# Substitutions in a nanobody against MerD

The target is the HTH-type transcriptional regulator MerD.

Target sequence: MSAYTVSRLALDAGVSVHIVRDYLLRGLLRPVACTTGGYGLFDDTALQRLRFVRAAFEAGIGLDALARLCRALDAADGDGASAQLAVLRQLVERRREALASLEMQLAAMPTEPAQHAESLP

Starting nanobody, numbered sequentially: EVQLVESGGGLVKPGGSLRLSCAASGFISSIIAMAWFRQAPGKEREFVSAIDLFGAINYADSVKGRFTISRDNAKNSLYLQMNSLRAEDTAVYYCAASKSLRISEGLGRVDVWGQGTLVTVSS

Backbone model:
Amino acid sequence: MSAYTVSRLALDAGVSVHIVRDYLLRGLLRPVACTTGGYGLFDDTALQRLRFVRAAFEAGIGLDALARLCRALDAADGDGASAQLAVLRQLVERRREALASLEMQLAAMPTEPAQHAESLP
Amino acid sequence: EVQLVESGGGLVKPGGSLRLSCAASGFISSIIAMAWFRQAPGKEREFVSAIDLFGAINYADSVKGRFTISRDNAKNSLYLQMNSLRAEDTAVYYCAASKSLRISEGLGRVDVWGQGTLVTVSS
């Protein structure tokens, strides 16, 4: 079987069915086919795409940026997809730099108790 | 523009193995999927295997379990490991690239072709 239902897609990606449905509404996923009964069918590309989008979201990347990439891919716009990947790389780098800066600030904070009055008087 | 150069073809006995390589150069940032196709004498070019931007892999039924596609993004290279080769695998093998995720749906999705490399499986 080379096709996934919504339920199987959610299970294999480790997310809720609610997440899959939300991502479909947002254009972050697209079925490869629909049955006459209205069921969406998905392929391995959809599974890998869902895993990618989920990883990016959990890393703090906004769904709007991811949707722009997904729209370019769905339109077979390789140049547009390349441009959106460059945007995503910049967003990831900014997040890495922000976390590195926060780490430096935390490292500079006191880690030992301040001397208190009872130990000096 | 993108250029594709295949290598690794040759003569091999039935049951043997061969590894094809495809080096991509030029403006490769717009390529979304890469694939192998093959064309036997007197036949139409047919899909063998593809890998897309997300790492999703597809194989033609006739090669499943025997062939393995892989990609090295640092070297901009695509590979095809062919095991348990049969006489019917004799063909010119083409590297292909597409701006579409769905390159495996047909020849019309291919934007760039390589020149091909000949694989002959014979006793």

All structures and outcomes here come from computation, not experiment.

## Trial 1: Ile32Leu/Asn58Gln/Ser100Asn/Ser104Tyr

Q: Binder Ile32 rests against target Leu73 and Gly78, Ser100 grazes target Ala76, and Asn58 and Ser104 lack steady contacts. Does Ile32Leu/Asn58Gln/Ser100Asn/Ser104Tyr enhance predicted affinity?

A: No, it is comparable, so the starting design remains the baseline. Leu32 adds target Ala81, Gln58 makes only glancing contact, Asn100 meets target Ala76, and Tyr104 reaches target Met1 and Asp43. Losses elsewhere may offset these gains.

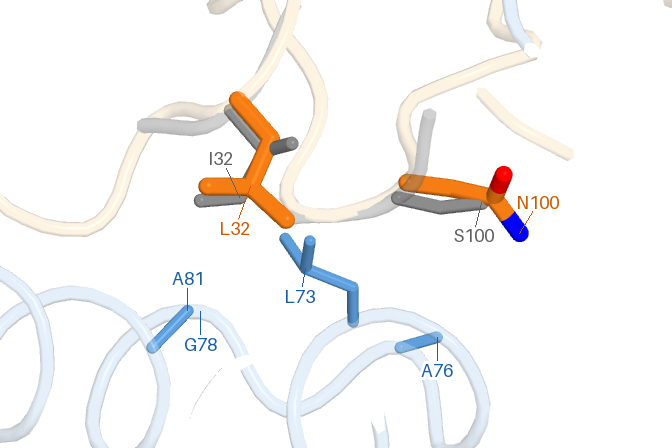
Ile32Leu/Ser100Asn, with old side chains gray, new ones orange, and target Leu73, Ala76, Gly78 and Ala81 blue. Only one of the repeated predictions is pictured each time, with dashes for its possible hydrogen bonds; a bond that most other predictions lack is treated as absent in the text.

## Trial 2: Ser30Tyr/Arg102Phe

Q: Binder Ser30 lies against target Gly78 and Asp79, while Arg102 touches target Val32 and forms a salt bridge with target Asp43. Would Ser30Tyr/Arg102Phe tighten or loosen the modelled grip?

A: Loosen it greatly, leaving no reliable binding position. Phenylalanine cannot form the salt bridge and tyrosine may crowd CDR1, so either could be responsible.

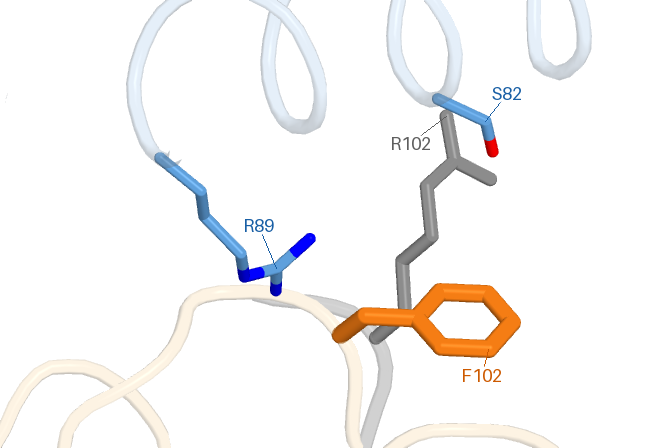
Arg102Phe with target Ser82 and Arg89, the old binder overlaid on the new pose.

## Trial 3: Ser30Tyr/Asp52Leu/Phe54Glu/Lys99Asn

Q: Binder Phe54 nestles among target Gln48, Arg49, Phe52 and Leu73. Binder Asp52 hydrogen-bonds to target Thr45, while Ser30 touches, and Lys99 skims, the target around Gly78. How does Ser30Tyr/Asp52Leu/Phe54Glu/Lys99Asn affect binding strength?

A: Predicted strength falls sharply, and the binder cannot be placed with confidence. One plausible cause is the cost of burying charged glutamate beside hydrophobic side chains.

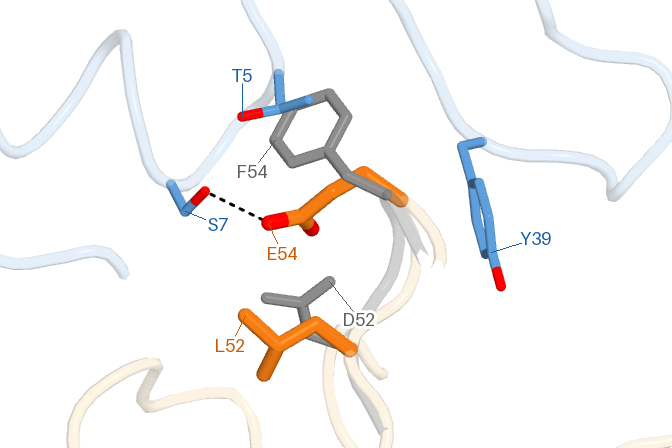
Phe54Glu/Asp52Leu with target Thr5, Ser7 and Tyr39, the old binder overlaid on the new pose.

## Trial 4: Ser30Gly/Phe54Thr

Q: Binder Ser30 contacts target Gly78 and Asp79, and Phe54 occupies the patch around target Phe52. Does Ser30Gly/Phe54Thr enhance predicted affinity?

A: No, it is greatly diminished, with no dependable pose. Threonine is probably too small to replace the ring, though glycine could also make CDR1 too flexible.

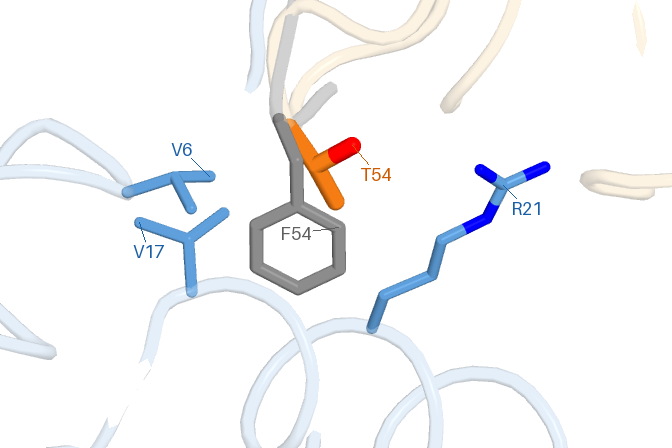
Phe54Thr with target Val6, Val17 and Arg21, the old binder overlaid on the new pose.

## Trial 5: Gly55Asn

Q: Binder Gly55, in CDR2, only brushes target Gln48. Would Gly55Asn tighten or loosen the modelled grip?

A: Neither, likely, and the baseline stays. Asparagine brushes the same residue, suggesting it finds little to engage here. Binder Arg102 loses its contact with target Val32 at no evident cost.

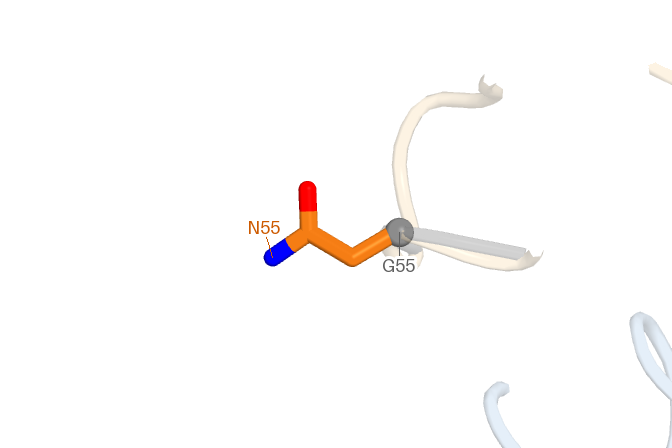
Gly55Asn, with no target residue close enough to draw.

## Trial 6: Asn58His/Ser104Tyr

Q: Neither binder Asn58 nor Ser104 touches MerD steadily. What does Asn58His/Ser104Tyr do to binding strength?

A: Predicted strength is about the same, and the pair is not kept. His58 hydrogen-bonds to target Thr45 and Tyr104 to target Asp43. However, binder Arg102 loses its salt bridge to that aspartate, perhaps cancelling the benefit.

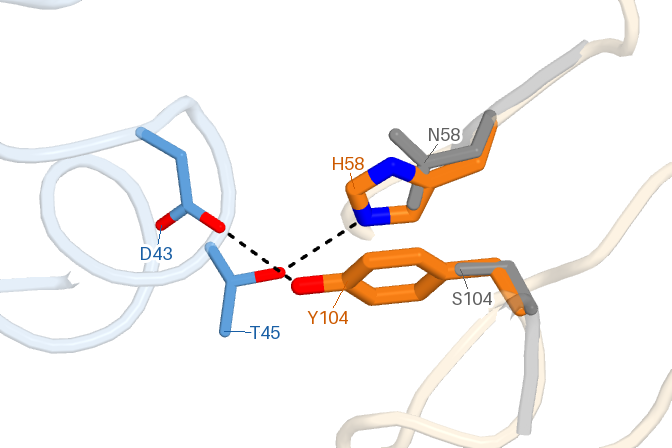
Asn58His/Ser104Tyr with target Asp43 and Thr45.

## Trial 7: Ile32Leu/Leu53Ile/Asn58His/Ser104Tyr

Q: Binder Ile32 touches target Leu73 and Gly78, Leu53 touches target Leu73 and Leu85, and Asn58 and Ser104 have no steady partners. Does Ile32Leu/Leu53Ile/Asn58His/Ser104Tyr enhance predicted affinity?

A: Yes, and this becomes the baseline. Leu32 sits against target Gly78 and Ala81, while Ile53 only grazes target Leu85. His58 and Tyr104 hydrogen-bond to target Thr45 and Asp43 respectively.

Binder Ser30, Ile57 and Lys99 gain hydrogen bonds, although Asp52 loses its own and Arg102 loses its salt bridge. Since Asn58His/Ser104Tyr alone makes little difference, the altered branching at positions 32 and 53 may help the loops settle.

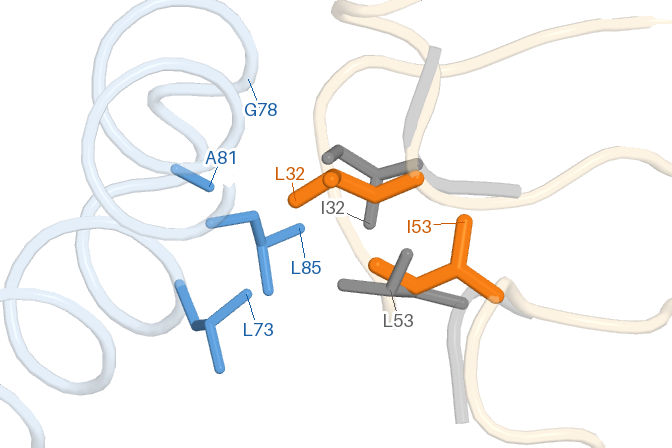
Ile32Leu/Leu53Ile with target Leu73, Gly78, Ala81 and Leu85.

## Trial 8: Ser29Gln/Phe54Asn/Gly55Thr/Lys99His

Q: Binder Ser29 has a backbone hydrogen bond to target Ser82, and Lys99 engages target Gly78 and Asp79. Binder Phe54 presses on target Gln48, Phe52 and Leu73, with binder Gly55 at the fringe. Would Ser29Gln/Phe54Asn/Gly55Thr/Lys99His tighten or loosen the modelled grip?

A: Loosen it severely, with no trustworthy pose. Removing the aromatic ring is again a suspect, as is losing the lysine's salt bridge to target Asp79.

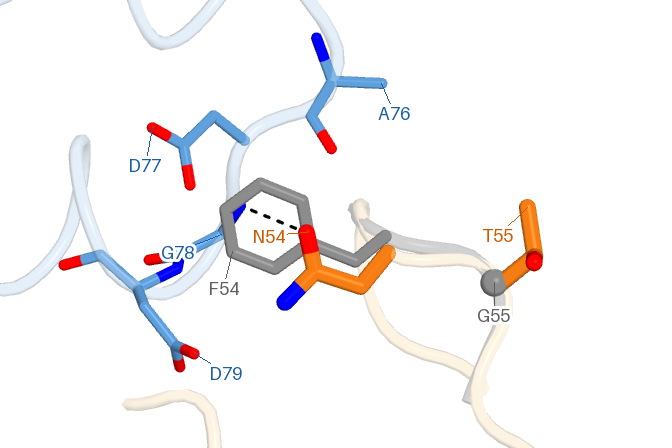
Phe54Asn/Gly55Thr with target Ala76 to Asp79, the old binder overlaid on the new pose.

## Trial 9: Leu32Ile/Arg102Tyr

Q: Binder Leu32 contacts target Gly78 and Ala81, while Arg102 now just skims target Pro31 and Val32. How does Leu32Ile/Arg102Tyr affect binding strength?

A: Predicted strength drops steeply. Ile32 makes only faint contacts, Tyr102 hydrogen-bonds to target Asp74, and binder Ser29 and Ser30 shift to target Arg89 and Ser82. The binder appears to slide out of register, which either substitution could cause.

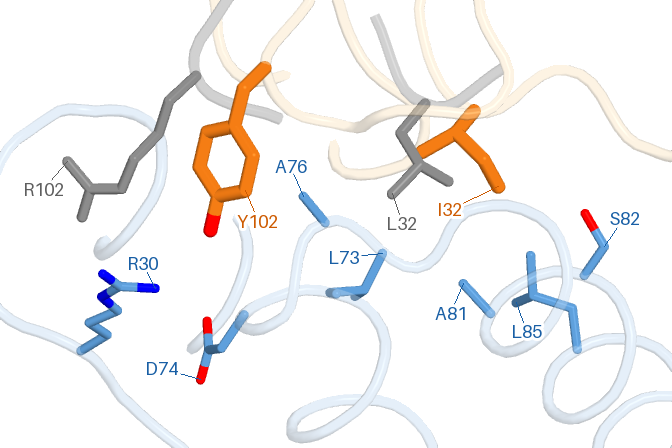
Leu32Ile/Arg102Tyr with target residues including Leu73, Asp74, Ala81 and Ser82.

## Trial 10: Glu105Leu

Q: Binder Glu105, in CDR3, has no steady contact with MerD. Does Glu105Leu enhance predicted affinity?

A: Yes, and it joins the baseline. Leu105 has no steady contact either, but binder Arg102 regains its salt bridge to target Asp43 and meets target Thr45. Removing a nearby negative charge may free the arginine or ease repulsion from this acidic patch.

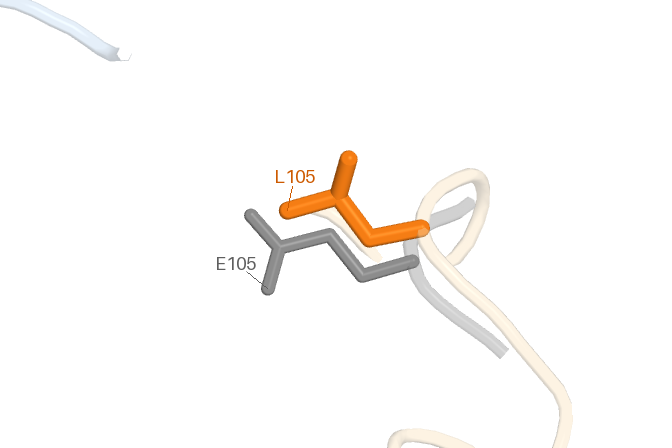
Glu105Leu, with no target residue close enough to draw.

## Trial 11: Ile28Thr/His58Lys/Arg102Asn/Gly108Leu

Q: Binder His58 and Arg102 both engage target Asp43 and Thr45, whereas Ile28 and Gly108 lack steady contacts. Would Ile28Thr/His58Lys/Arg102Asn/Gly108Leu tighten or loosen the modelled grip?

A: Loosen it greatly, leaving the pose uncertain. Short, neutral asparagine cannot keep the salt bridge, and lysine may not reproduce histidine's hydrogen bond, though neither effect is isolated.

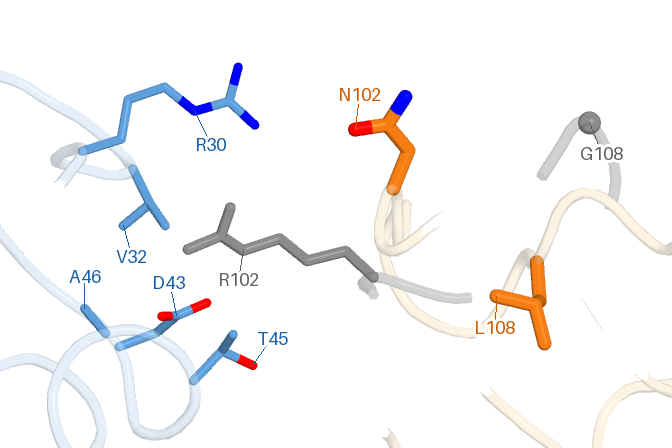
Arg102Asn/Gly108Leu with target Arg30, Val32, Asp43, Thr45 and Ala46.

## Trial 12: Ser30Tyr/Ser100Leu

Q: Binder Ser30 rests on target Gly78 and Asp79, and Ser100 on target Ala76. What does Ser30Tyr/Ser100Leu do to binding strength?

A: Predicted strength decreases sharply. Tyr30 keeps the serine's partners and hydrogen-bonds to target Asp79, but Leu100 hardly reaches target Ala76. Binder Leu32 loses target Gly78 and Ala81, and Ser29 loses its bond to target Ser82. The added bulk may prop the surfaces apart.

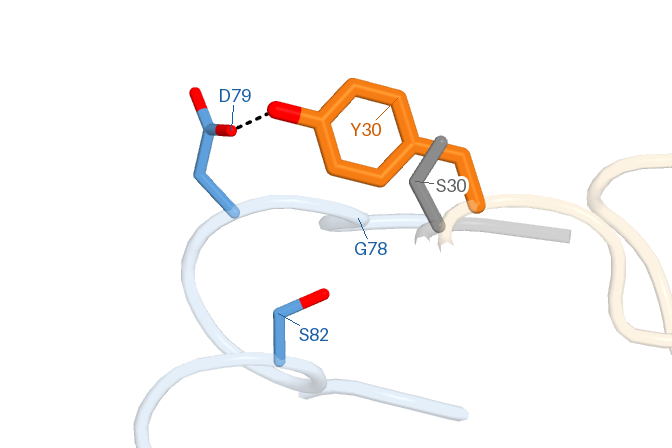
Ser30Tyr with target Gly78, Asp79 and Ser82.

## Trial 13: Ala56Thr

Q: Binder Ala56 tucks against target Asp44, Thr45 and Gln48. Does Ala56Thr enhance predicted affinity?

A: No, it is comparable, and alanine stays. Threonine retains target Asp44 and Gln48, while binder Phe54, Ile57 and His58 shed contacts. The site seems to tolerate a slightly larger residue without rewarding it.

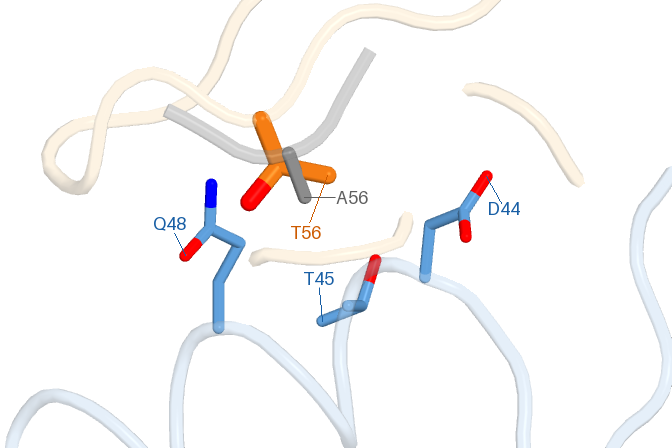
Ala56Thr with target Asp44, Thr45 and Gln48.

## Trial 14: Phe27Gly/Ile57Asn

Q: Binder Phe27 grazes target Asp79, and Ile57 makes a backbone hydrogen bond to target Asp44. Would Phe27Gly/Ile57Asn tighten or loosen the modelled grip?

A: Tighten it slightly, and both enter the baseline. Gly27 has no steady contact and Asn57 keeps the backbone bond. Binder Asp52 recovers its hydrogen bond to target Thr45, so the benefit may be indirect.

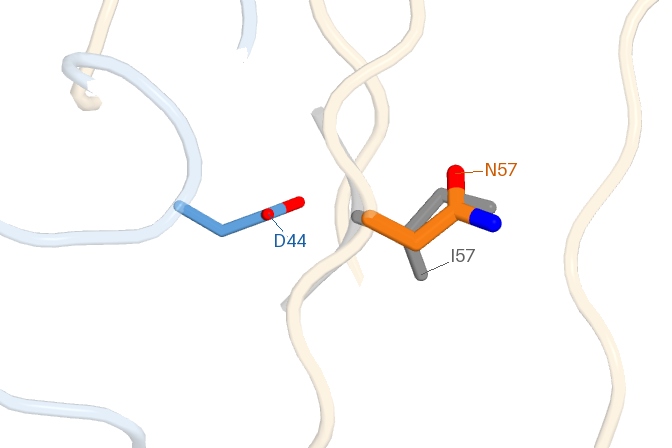
Ile57Asn with target Asp44.

## Trial 15: Ile28Thr/Leu32Ile/His58Asn/Tyr104Ser

Q: Binder Ile28 has no steady partner, Leu32 contacts target Leu73, Gly78 and Ala81, and His58 and Tyr104 hydrogen-bond to target Thr45 and Asp43. How does Ile28Thr/Leu32Ile/His58Asn/Tyr104Ser affect binding strength?

A: Predicted strength falls far below the baseline. Ile32 misses target Ala81, Asn58 only brushes target Met1, and Ser104 bonds to target Thr45. Binder Arg102 also loses its salt bridge, so releasing target Asp43 probably contributes.

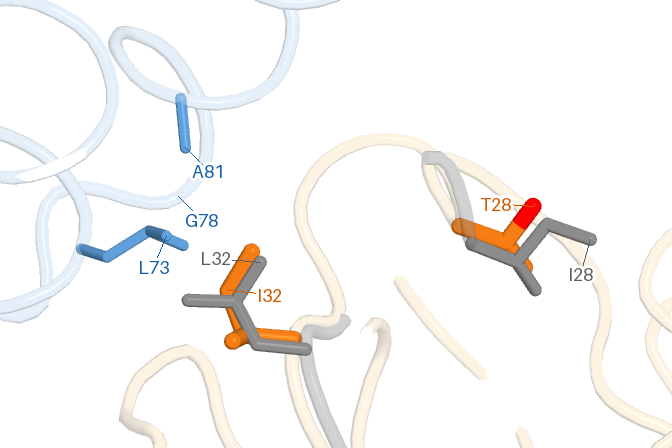
Leu32Ile/Ile28Thr with target Leu73, Gly78 and Ala81.

## Trial 16: His58Phe/Tyr104Leu

Q: Besides their hydrogen bonds, binder His58 leans on target Asp43 and Tyr104 on target Met1. Does His58Phe/Tyr104Leu enhance predicted affinity?

A: No, it is much diminished, and no convincing pose emerges. Neither new side chain can make those hydrogen bonds, suggesting that hydrophobic bulk alone does not suit this polar patch.

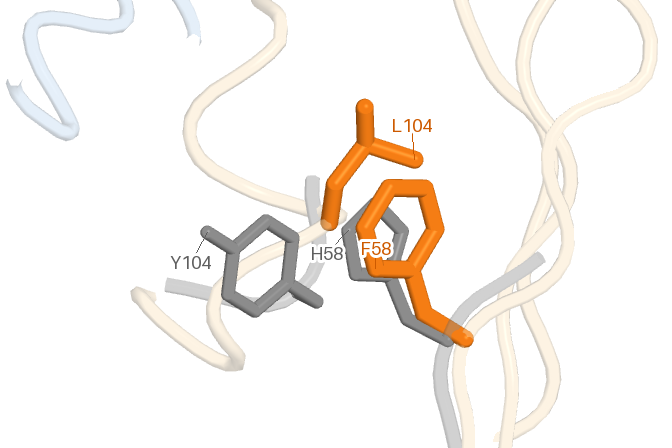
His58Phe/Tyr104Leu, the old binder overlaid on the new pose, with no target residue close enough to draw.

## The resulting design

The best design comes from trial 14 and carries Phe27Gly/Ile32Leu/Leu53Ile/Ile57Asn/Asn58His/Ser104Tyr/Glu105Leu. It is predicted to bind far better than the start, with a confidently modelled interface.

Final sequence: EVQLVESGGGLVKPGGSLRLSCAASGGISSILAMAWFRQAPGKEREFVSAIDIFGANHYADSVKGRFTISRDNAKNSLYLQMNSLRAEDTAVYYCAASKSLRIYLGLGRVDVWGQGTLVTVSS

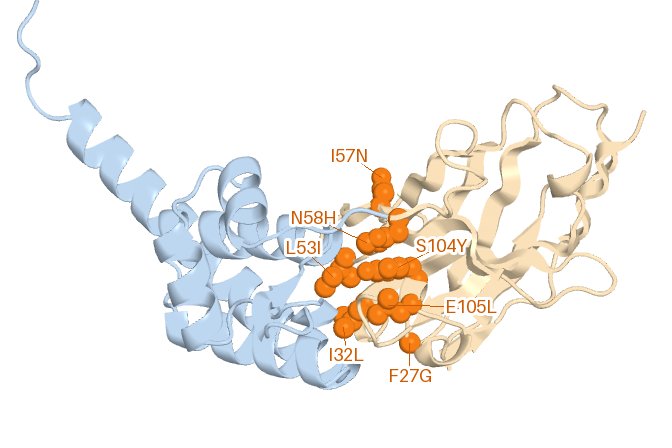
The final complex, with MerD pale blue, the binder pale orange and side chains that differ from the start as orange spheres.

## What MerD wants from a binder

The predictions favor an aromatic Phe54 against target Gln48, Arg49, Phe52 and Leu73, with binder Leu32 covering target Leu73, Gly78 and Ala81. Small side chains appear to suit binder positions 30, 56 and 100.

Around target Asp43 and Thr45, they favor hydrogen bonding from binder Asp52, His58 and Tyr104, a positive Arg102, and leucine over glutamate at nearby position 105.

They disfavor variants that put polar residues at binder position 54, add bulk at 30 and 100 together, replace Arg102, or strip the hydrogen-bonding groups from 58 and 104. Each of these warnings comes from combined substitutions, so the share of any one position remains an inference.